The target is a DUF4440 domain-containing protein from Bacteroidota.

Target sequence: MITKNDILTLENQLYEAMKSSNLQILDKLLHNDLLFIVPSGETITKEMDLETYRNGNLKIVELIPTVEQLNIIDDLAVITLKMKLKGNYNSQPFEAQYRYIRFWKNFSDGIKVVGGSGISI

Starting nanobody sequence: EVQLLESGGGEVQPGGSLRLSCAASGFTVSNYFMSWYRQAPGKQREWVSTILPGGSTNYAESVKGRFTISRDNAKNTLYLQMSSLRAEDTAVYYCATDLPFSSGGLFGEALYWGQGTLVTVKP

Predicted starting complex, target first:
Amino acid sequence: MITKNDILTLENQLYEAMKSSNLQILDKLLHNDLLFIVPSGETITKEMDLETYRNGNLKIVELIPTVEQLNIIDDLAVITLKMKLKGNYNSQPFEAQYRYIRFWKNFSDGIKVVGGSGISI
Amino acid sequence: EVQLLESGGGEVQPGGSLRLSCAASGFTVSNYFMSWYRQAPGKQREWVSTILPGGSTNYAESVKGRFTISRDNAKNTLYLQMSSLRAEDTAVYYCATDLPFSSGGLFGEALYWGQGTLVTVKP
């Protein structure tokens, strides 16, 4: 049912929503019960994810993804990628590089992120 | 200049309680993802708890139900109320401001750290 092109399109939609702080699109792409582990070891939820964009203090200037592997397993997609980020948070410039694994799952109301993890590189 | 100053550490018996404080200056704590981390001797620093700008809280499984993160916006101060303390809670505790968390891009990494306050739970 889901294809690699579907997932690559959704990844790009996610990146654009992040760059524009588009909460409506992010809310649609993120499953309510998602769990994600960040480099600090913290498990974050959808509400924490959305809060990142809600207060208007984050500005992403540059976001460069590099897809590594993408597997479709029935209604689940598993993607690994690297990402270079530049931006400002509360007027403080940041640059970061991360490596991610992210899980997308097909539901009756759309394909959504259900989990993953990232590390700093 | 951003500063984070922890206090309230000390020695405590097993099952005891302590309240840690983190006085912040140079920024408003309610605008940041504010976290507590800890580092036991010979171990990697580990995340303990986070309070979000909106007030939601999150806890590491090892402390859930025993620790409570909070803040006092009027005093610009972050707190960690620790109860039912165990020997494995012995560590230097740090407060920090984190980069915001995102499953899509930005990950929680501390931008600013305090100097830490030692908590020792006696054997």

All structures and binding outcomes here come from a structure prediction model, and none has been measured.

The first design is G104->A + F107->A, both in the binder's CDR3. G104 only grazes target residues such as L14, M18 and R102, while F107 lies against the target's F36, V38, P39, Y98, Y100 and G118. The pair is predicted to impair binding, so the starting sequence remains the current lead. A104 gains contact with target L14 and M18 and a backbone hydrogen bond to R102, but A107 reaches only P39 and Y98. Uncovering much of that hydrophobic patch is a plausible cost, though this design cannot separate the two changes.

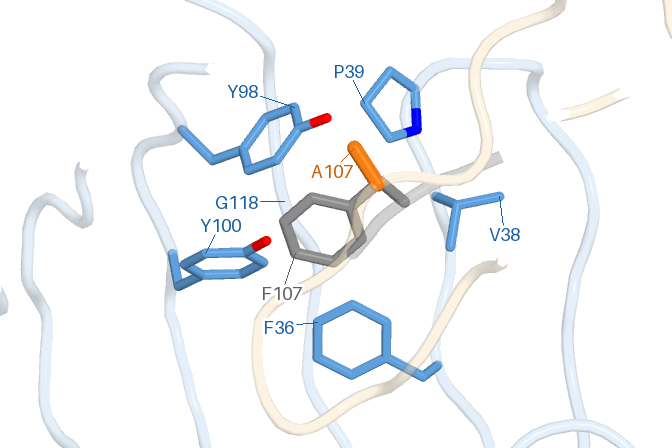
F107->A, with the old side chain in gray, the new one in orange, and target F36, V38, P39, Y98, Y100 and G118 in blue. Dashes in these pictures mark polar contacts in a single prediction; the text goes by what most predictions agree on, which may be fewer bonds.

G104->L alone replaces the same glycine, with its faint contacts around target L14 and M18. Predicted binding is impaired, and the change is dropped. The leucine settles against L14 and M18, while binder L99 loses contact with target Y89. Its chemistry suits those nonpolar neighbours, so the trouble may be that extra bulk shifts the loop, or that the backbone needs glycine's flexibility.

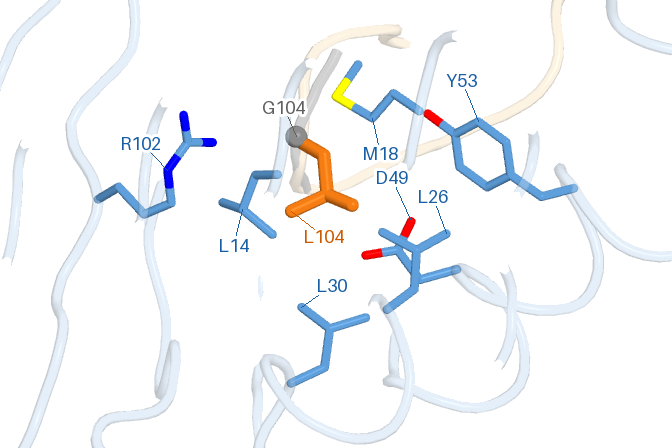
G104->L among target L14, M18, L26, L30 and R102.

F101->L changes a CDR3 residue whose ring rests on target E42, I44 and M48 and whose backbone hydrogen-bonds to T52. This is predicted to impair binding, so F101 stays. Leucine keeps the backbone bond, still touches E42 and I44, and picks up target V38, but no longer reaches M48. The broader aromatic ring probably spans this surface better.

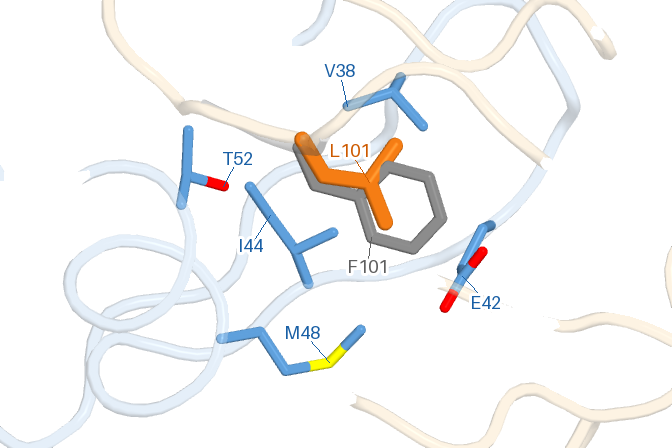
F101->L beside target V38, E42, I44, M48 and T52.

In CDR2, N58->E replaces an asparagine that hydrogen-bonds to the backbone of target T43 and leans on M48. The model predicts severely impaired binding, and the current lead stands. The nanobody cannot be placed reliably, so there are no new contacts to read. A reasonable guess is that glutamate, which cannot donate a hydrogen bond as asparagine can, also brings an unwelcome negative charge near target E42.

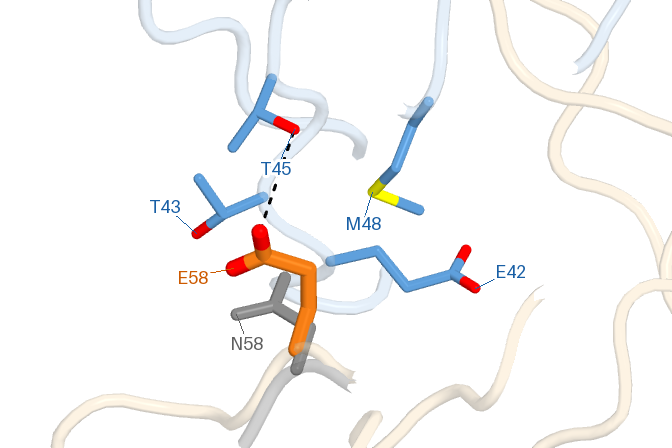
N58->E with target E42, T43, T45 and M48.

Y32->H + G105->E alters two loops. In CDR1, Y32 sits against target Y89 and N90, and in CDR3, the G105 backbone hydrogen-bonds to target Y100. Together the changes are predicted to impair binding greatly, and neither is kept. The modelled complex is too uncertain for contacts to explain why. Forcing a charged side chain into a largely nonpolar site at 105 could be costly, but so could losing the tyrosine.

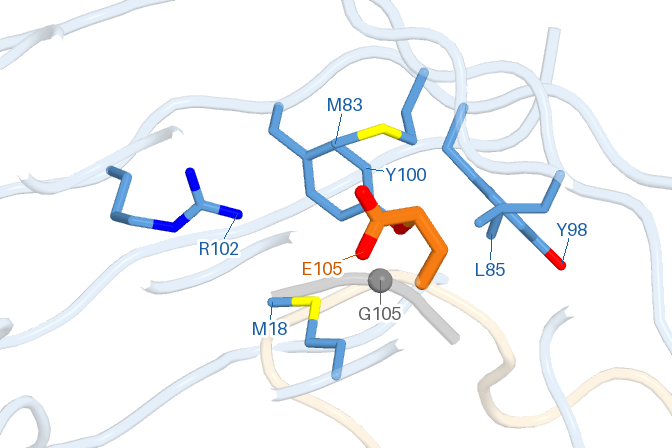
G105->E with target M18, M83, L85, Y98, Y100 and R102.

S56->I changes a CDR2 serine that only brushes target E47. It is predicted to improve binding, and this design becomes the current lead. Isoleucine makes fuller contact with E47 and also reaches target M48. The likely gain is extra nonpolar packing against the methionine and the carbon stem of the glutamate, from a position that was contributing little.

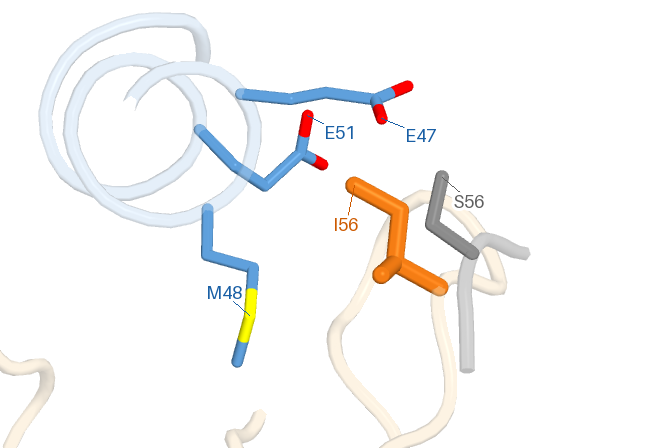
S56->I next to target E47, M48 and E51.

G104->L is now made with I56 in place. Here the glycine lightly touches target L14, M18, M83, Y100 and R102. Once more the prediction is impaired binding, and glycine is retained. Leucine contacts target L14, M18, L26 and L30, but binder S102 gives up its packing and hydrogen bond with target Y53 for a contact with T52, and binder I56 loses target M48. Filling this space seems to disturb the fit elsewhere.

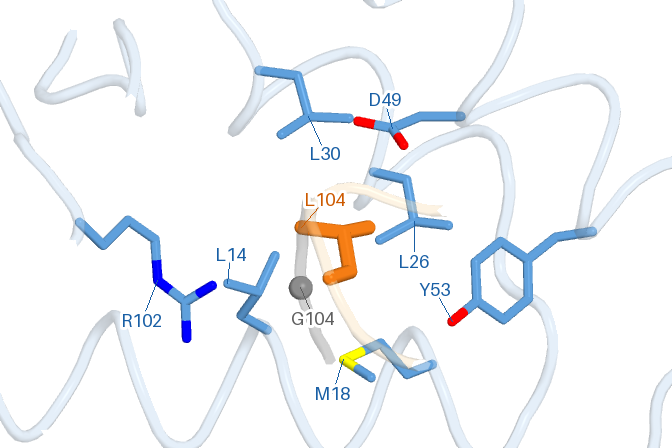
G104->L with target L14, M18, L26, L30, D49 and Y53.

S102->H + F107->I makes two changes in CDR3. S102 hydrogen-bonds to target D49 and Y53, while F107 covers the patch around target F36, P39 and Y100 and has a backbone hydrogen bond to Y98. Computed binding is heavily impaired, so both are discarded. H102 touches target M18 and Y53 without the serine's hydrogen bonds, and I107 keeps only the backbone bond. Binder W47, in the framework, also loses its hydrogen bond to target E42. Lost polar contacts at 102 and lost packing at 107 could each contribute.

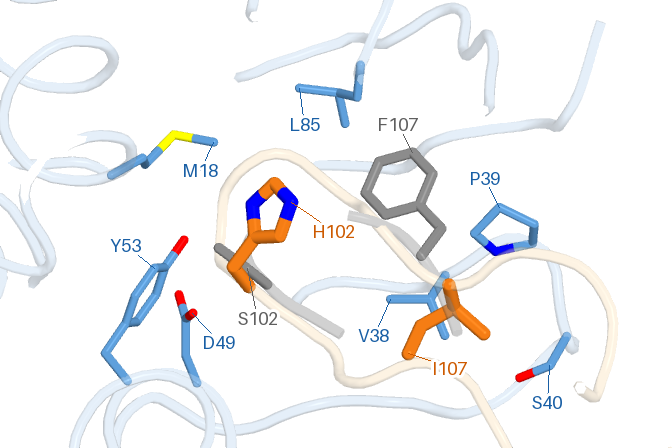
S102->H + F107->I with target M18, V38, P39, D49 and Y53.

F33->V + G54->Y pairs a CDR1 change with a CDR2 change. F33 rests on target T52, and the G54 backbone hydrogen-bonds to target E51. The combination is predicted to impair binding and is not carried forward. V33 trades the T52 contact for a backbone hydrogen bond to target Y89. Y54 keeps its backbone bond and lies along target E51, R54 and N55. These contacts do not clearly explain the result, though packing on such polar residues may not repay the loss of the phenylalanine ring or of glycine's flexibility.

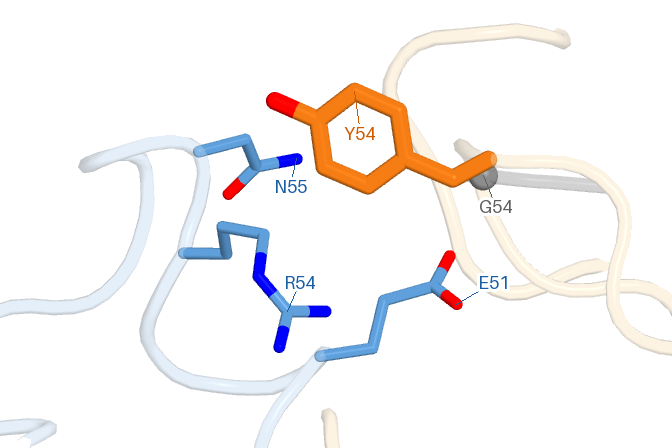
G54->Y alongside target E51, R54 and N55.

L99->F + F107->L exchanges residue types within CDR3. L99 contacts target Y89 and F94, and F107 occupies the patch that includes target F36, Y98 and Y100. Predicted binding improves, and both changes join I56 in the current lead. F99 keeps the same aromatic partners, while L107 retains the phenylalanine's packing partners and adds target I119. Binder L106 gains target Y98, although binder S102 loses its hydrogen bond to target D49. A ring may suit the aromatic neighbours of 99, and leucine may fit at 107 where beta-branched isoleucine does not, but neither change can be credited alone.

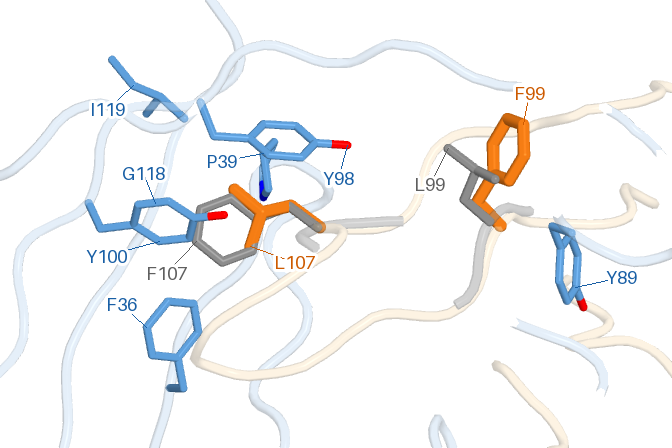
L99->F + F107->L with target F36, P39, Y89, Y98, Y100 and I119.

S102->Y replaces a serine that now sits against target T52 and Y53 and hydrogen-bonds to Y53. The change is predicted to impair binding sharply, so serine stays. Tyrosine touches target M18, D49 and Y53 but lacks the hydrogen bond, and binder I56 comes away from target M48. Taken with the histidine design, this suggests that 102 needs a small polar side chain and accommodates a ring poorly.

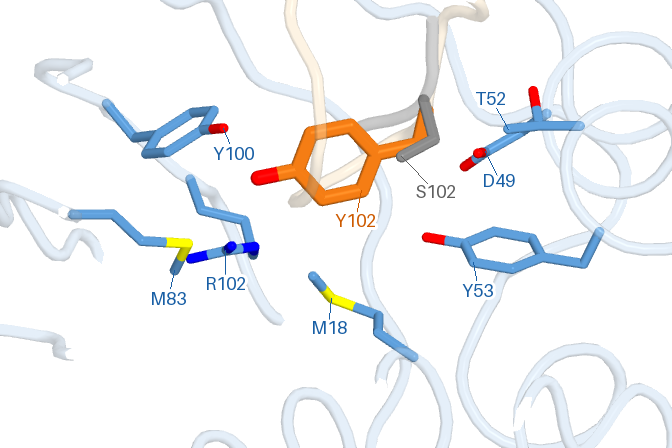
S102->Y among target M18, D49, T52 and Y53.

Next comes N58->E + F101->N. In the current lead, N58 hydrogen-bonds to target E42 and the T43 backbone and touches M48, while F101 covers target E42, I44 and M48. The model has binding strongly impaired, and the pair is rejected. E58 keeps only the M48 contact. N101 hydrogen-bonds to target E42, touches V38 and I44 and keeps the backbone bond to T52, but both it and binder I56 lose M48. Since N58->E was already very damaging alone, repulsion from E42 may explain much of this, leaving the share of F101->N unclear.

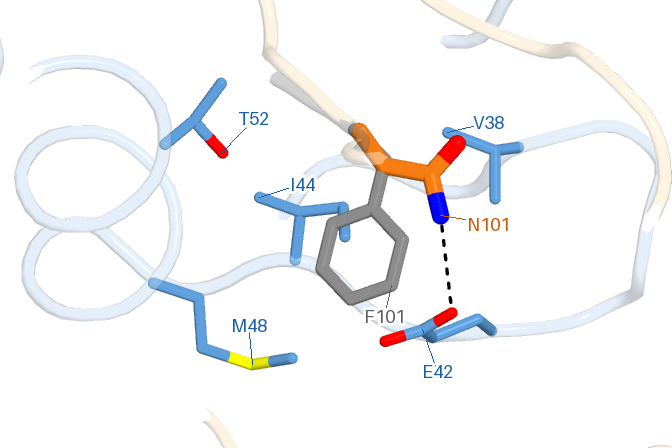
F101->N beside target V38, E42, I44, M48 and T52.

D98->I changes a CDR3 aspartate that makes only glancing contact with target Y89. This is predicted to improve binding, and the current lead takes on I98. Isoleucine is just as marginal against Y89, so its own contacts do not explain the gain. Elsewhere, binder E109 now rests on target Y98 and hydrogen-bonds to it. The effect may be indirect, through the shape of the loop or the removal of a negative charge that lay near target E42 in the starting design.

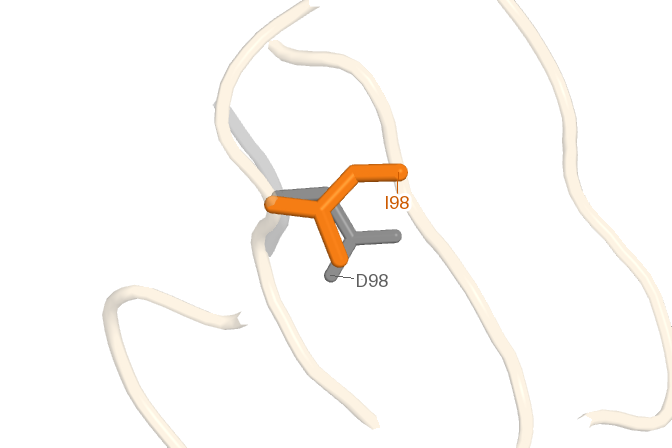
D98->I, with no target residue near enough to be drawn.

L107->A changes the CDR3 leucine lying on target F36, P39, Y98, Y100, G118 and I119. Modelled binding is severely impaired, and leucine is kept. Alanine holds on to only P39 and Y98 from that patch, and new backbone hydrogen bonding with target S40 apparently does not compensate. With position 107 changed on its own, this is the clearest sign that the patch needs a sizeable hydrophobic side chain.

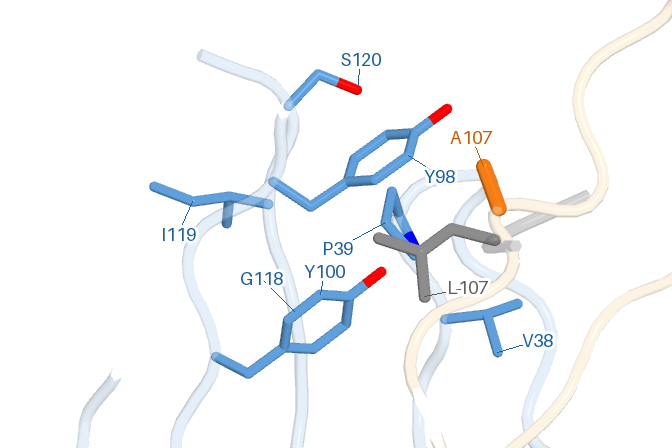
L107->A with target P39, Y98, Y100, G118 and I119.

P100->W replaces a CDR3 proline that sits against target T52 and Y89. It is predicted to impair binding greatly, leaving the current lead unchanged. Tryptophan lies instead on target V38, E42 and I44, with a backbone hydrogen bond to T52. In CDR1, binder N31 and F33 lose their backbone hydrogen bonds to target N57 and Y89, respectively. The large ring appears to take over surface normally used by binder F101, rearranging a loop that proline may have held in shape.

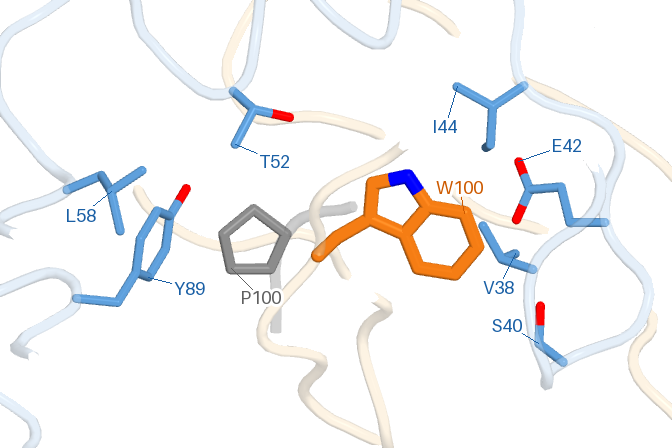
P100->W with target V38, E42, I44, T52 and Y89.

The best design overall carries S56->I + D98->I + L99->F + F107->L. It is predicted to bind far better than the starting nanobody, and its interface is modelled with confidence.

Its sequence: EVQLLESGGGEVQPGGSLRLSCAASGFTVSNYFMSWYRQAPGKQREWVSTILPGGITNYAESVKGRFTISRDNAKNTLYLQMSSLRAEDTAVYYCATIFPFSSGGLLGEALYWGQGTLVTVKP

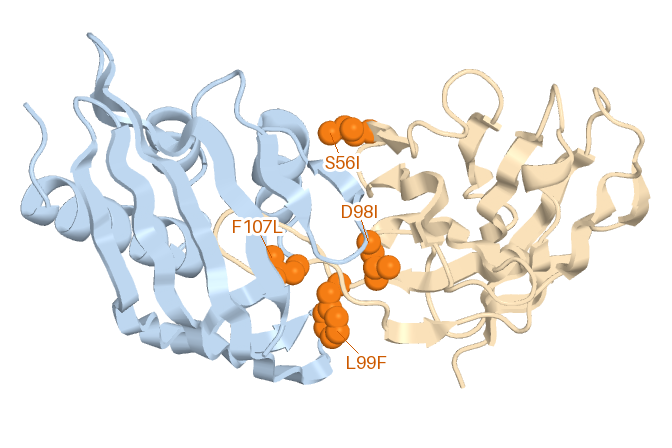
The whole final complex, with the target in pale blue, the binder in pale orange and the side chains that differ from the start as orange spheres.

For this target, the predictions favor a binder whose CDR3 carries most of the interface through well-fitted hydrophobic side chains. They favor leucine or phenylalanine at 107 for the patch around target F36, P39, Y98 and Y100, and phenylalanine at 101 for target I44 and M48. Binder F99, introduced together with L107, lies against target Y89 and F94. Isoleucine is preferred over serine at 56, where it reaches target E47 and M48, and over aspartate at 98, where the benefit seems indirect.

Between these contacts, the predictions favor compact residues: proline at 100, serine at 102 to hydrogen-bond with target Y53, and glycine at 104. Binder S103 and G105 add hydrogen bonds to target D49, R102 and Y100, while binder W47, T50 and N58 offer target E42 neutral hydrogen-bonding partners.

The predictions argue against glutamate at binder position 58, rings at 102, tryptophan at 100, leucine at 101 or 104, and alanine at 107. Several of these make new local contacts while breaking others farther away, so any added contact is best judged by what happens across the whole interface.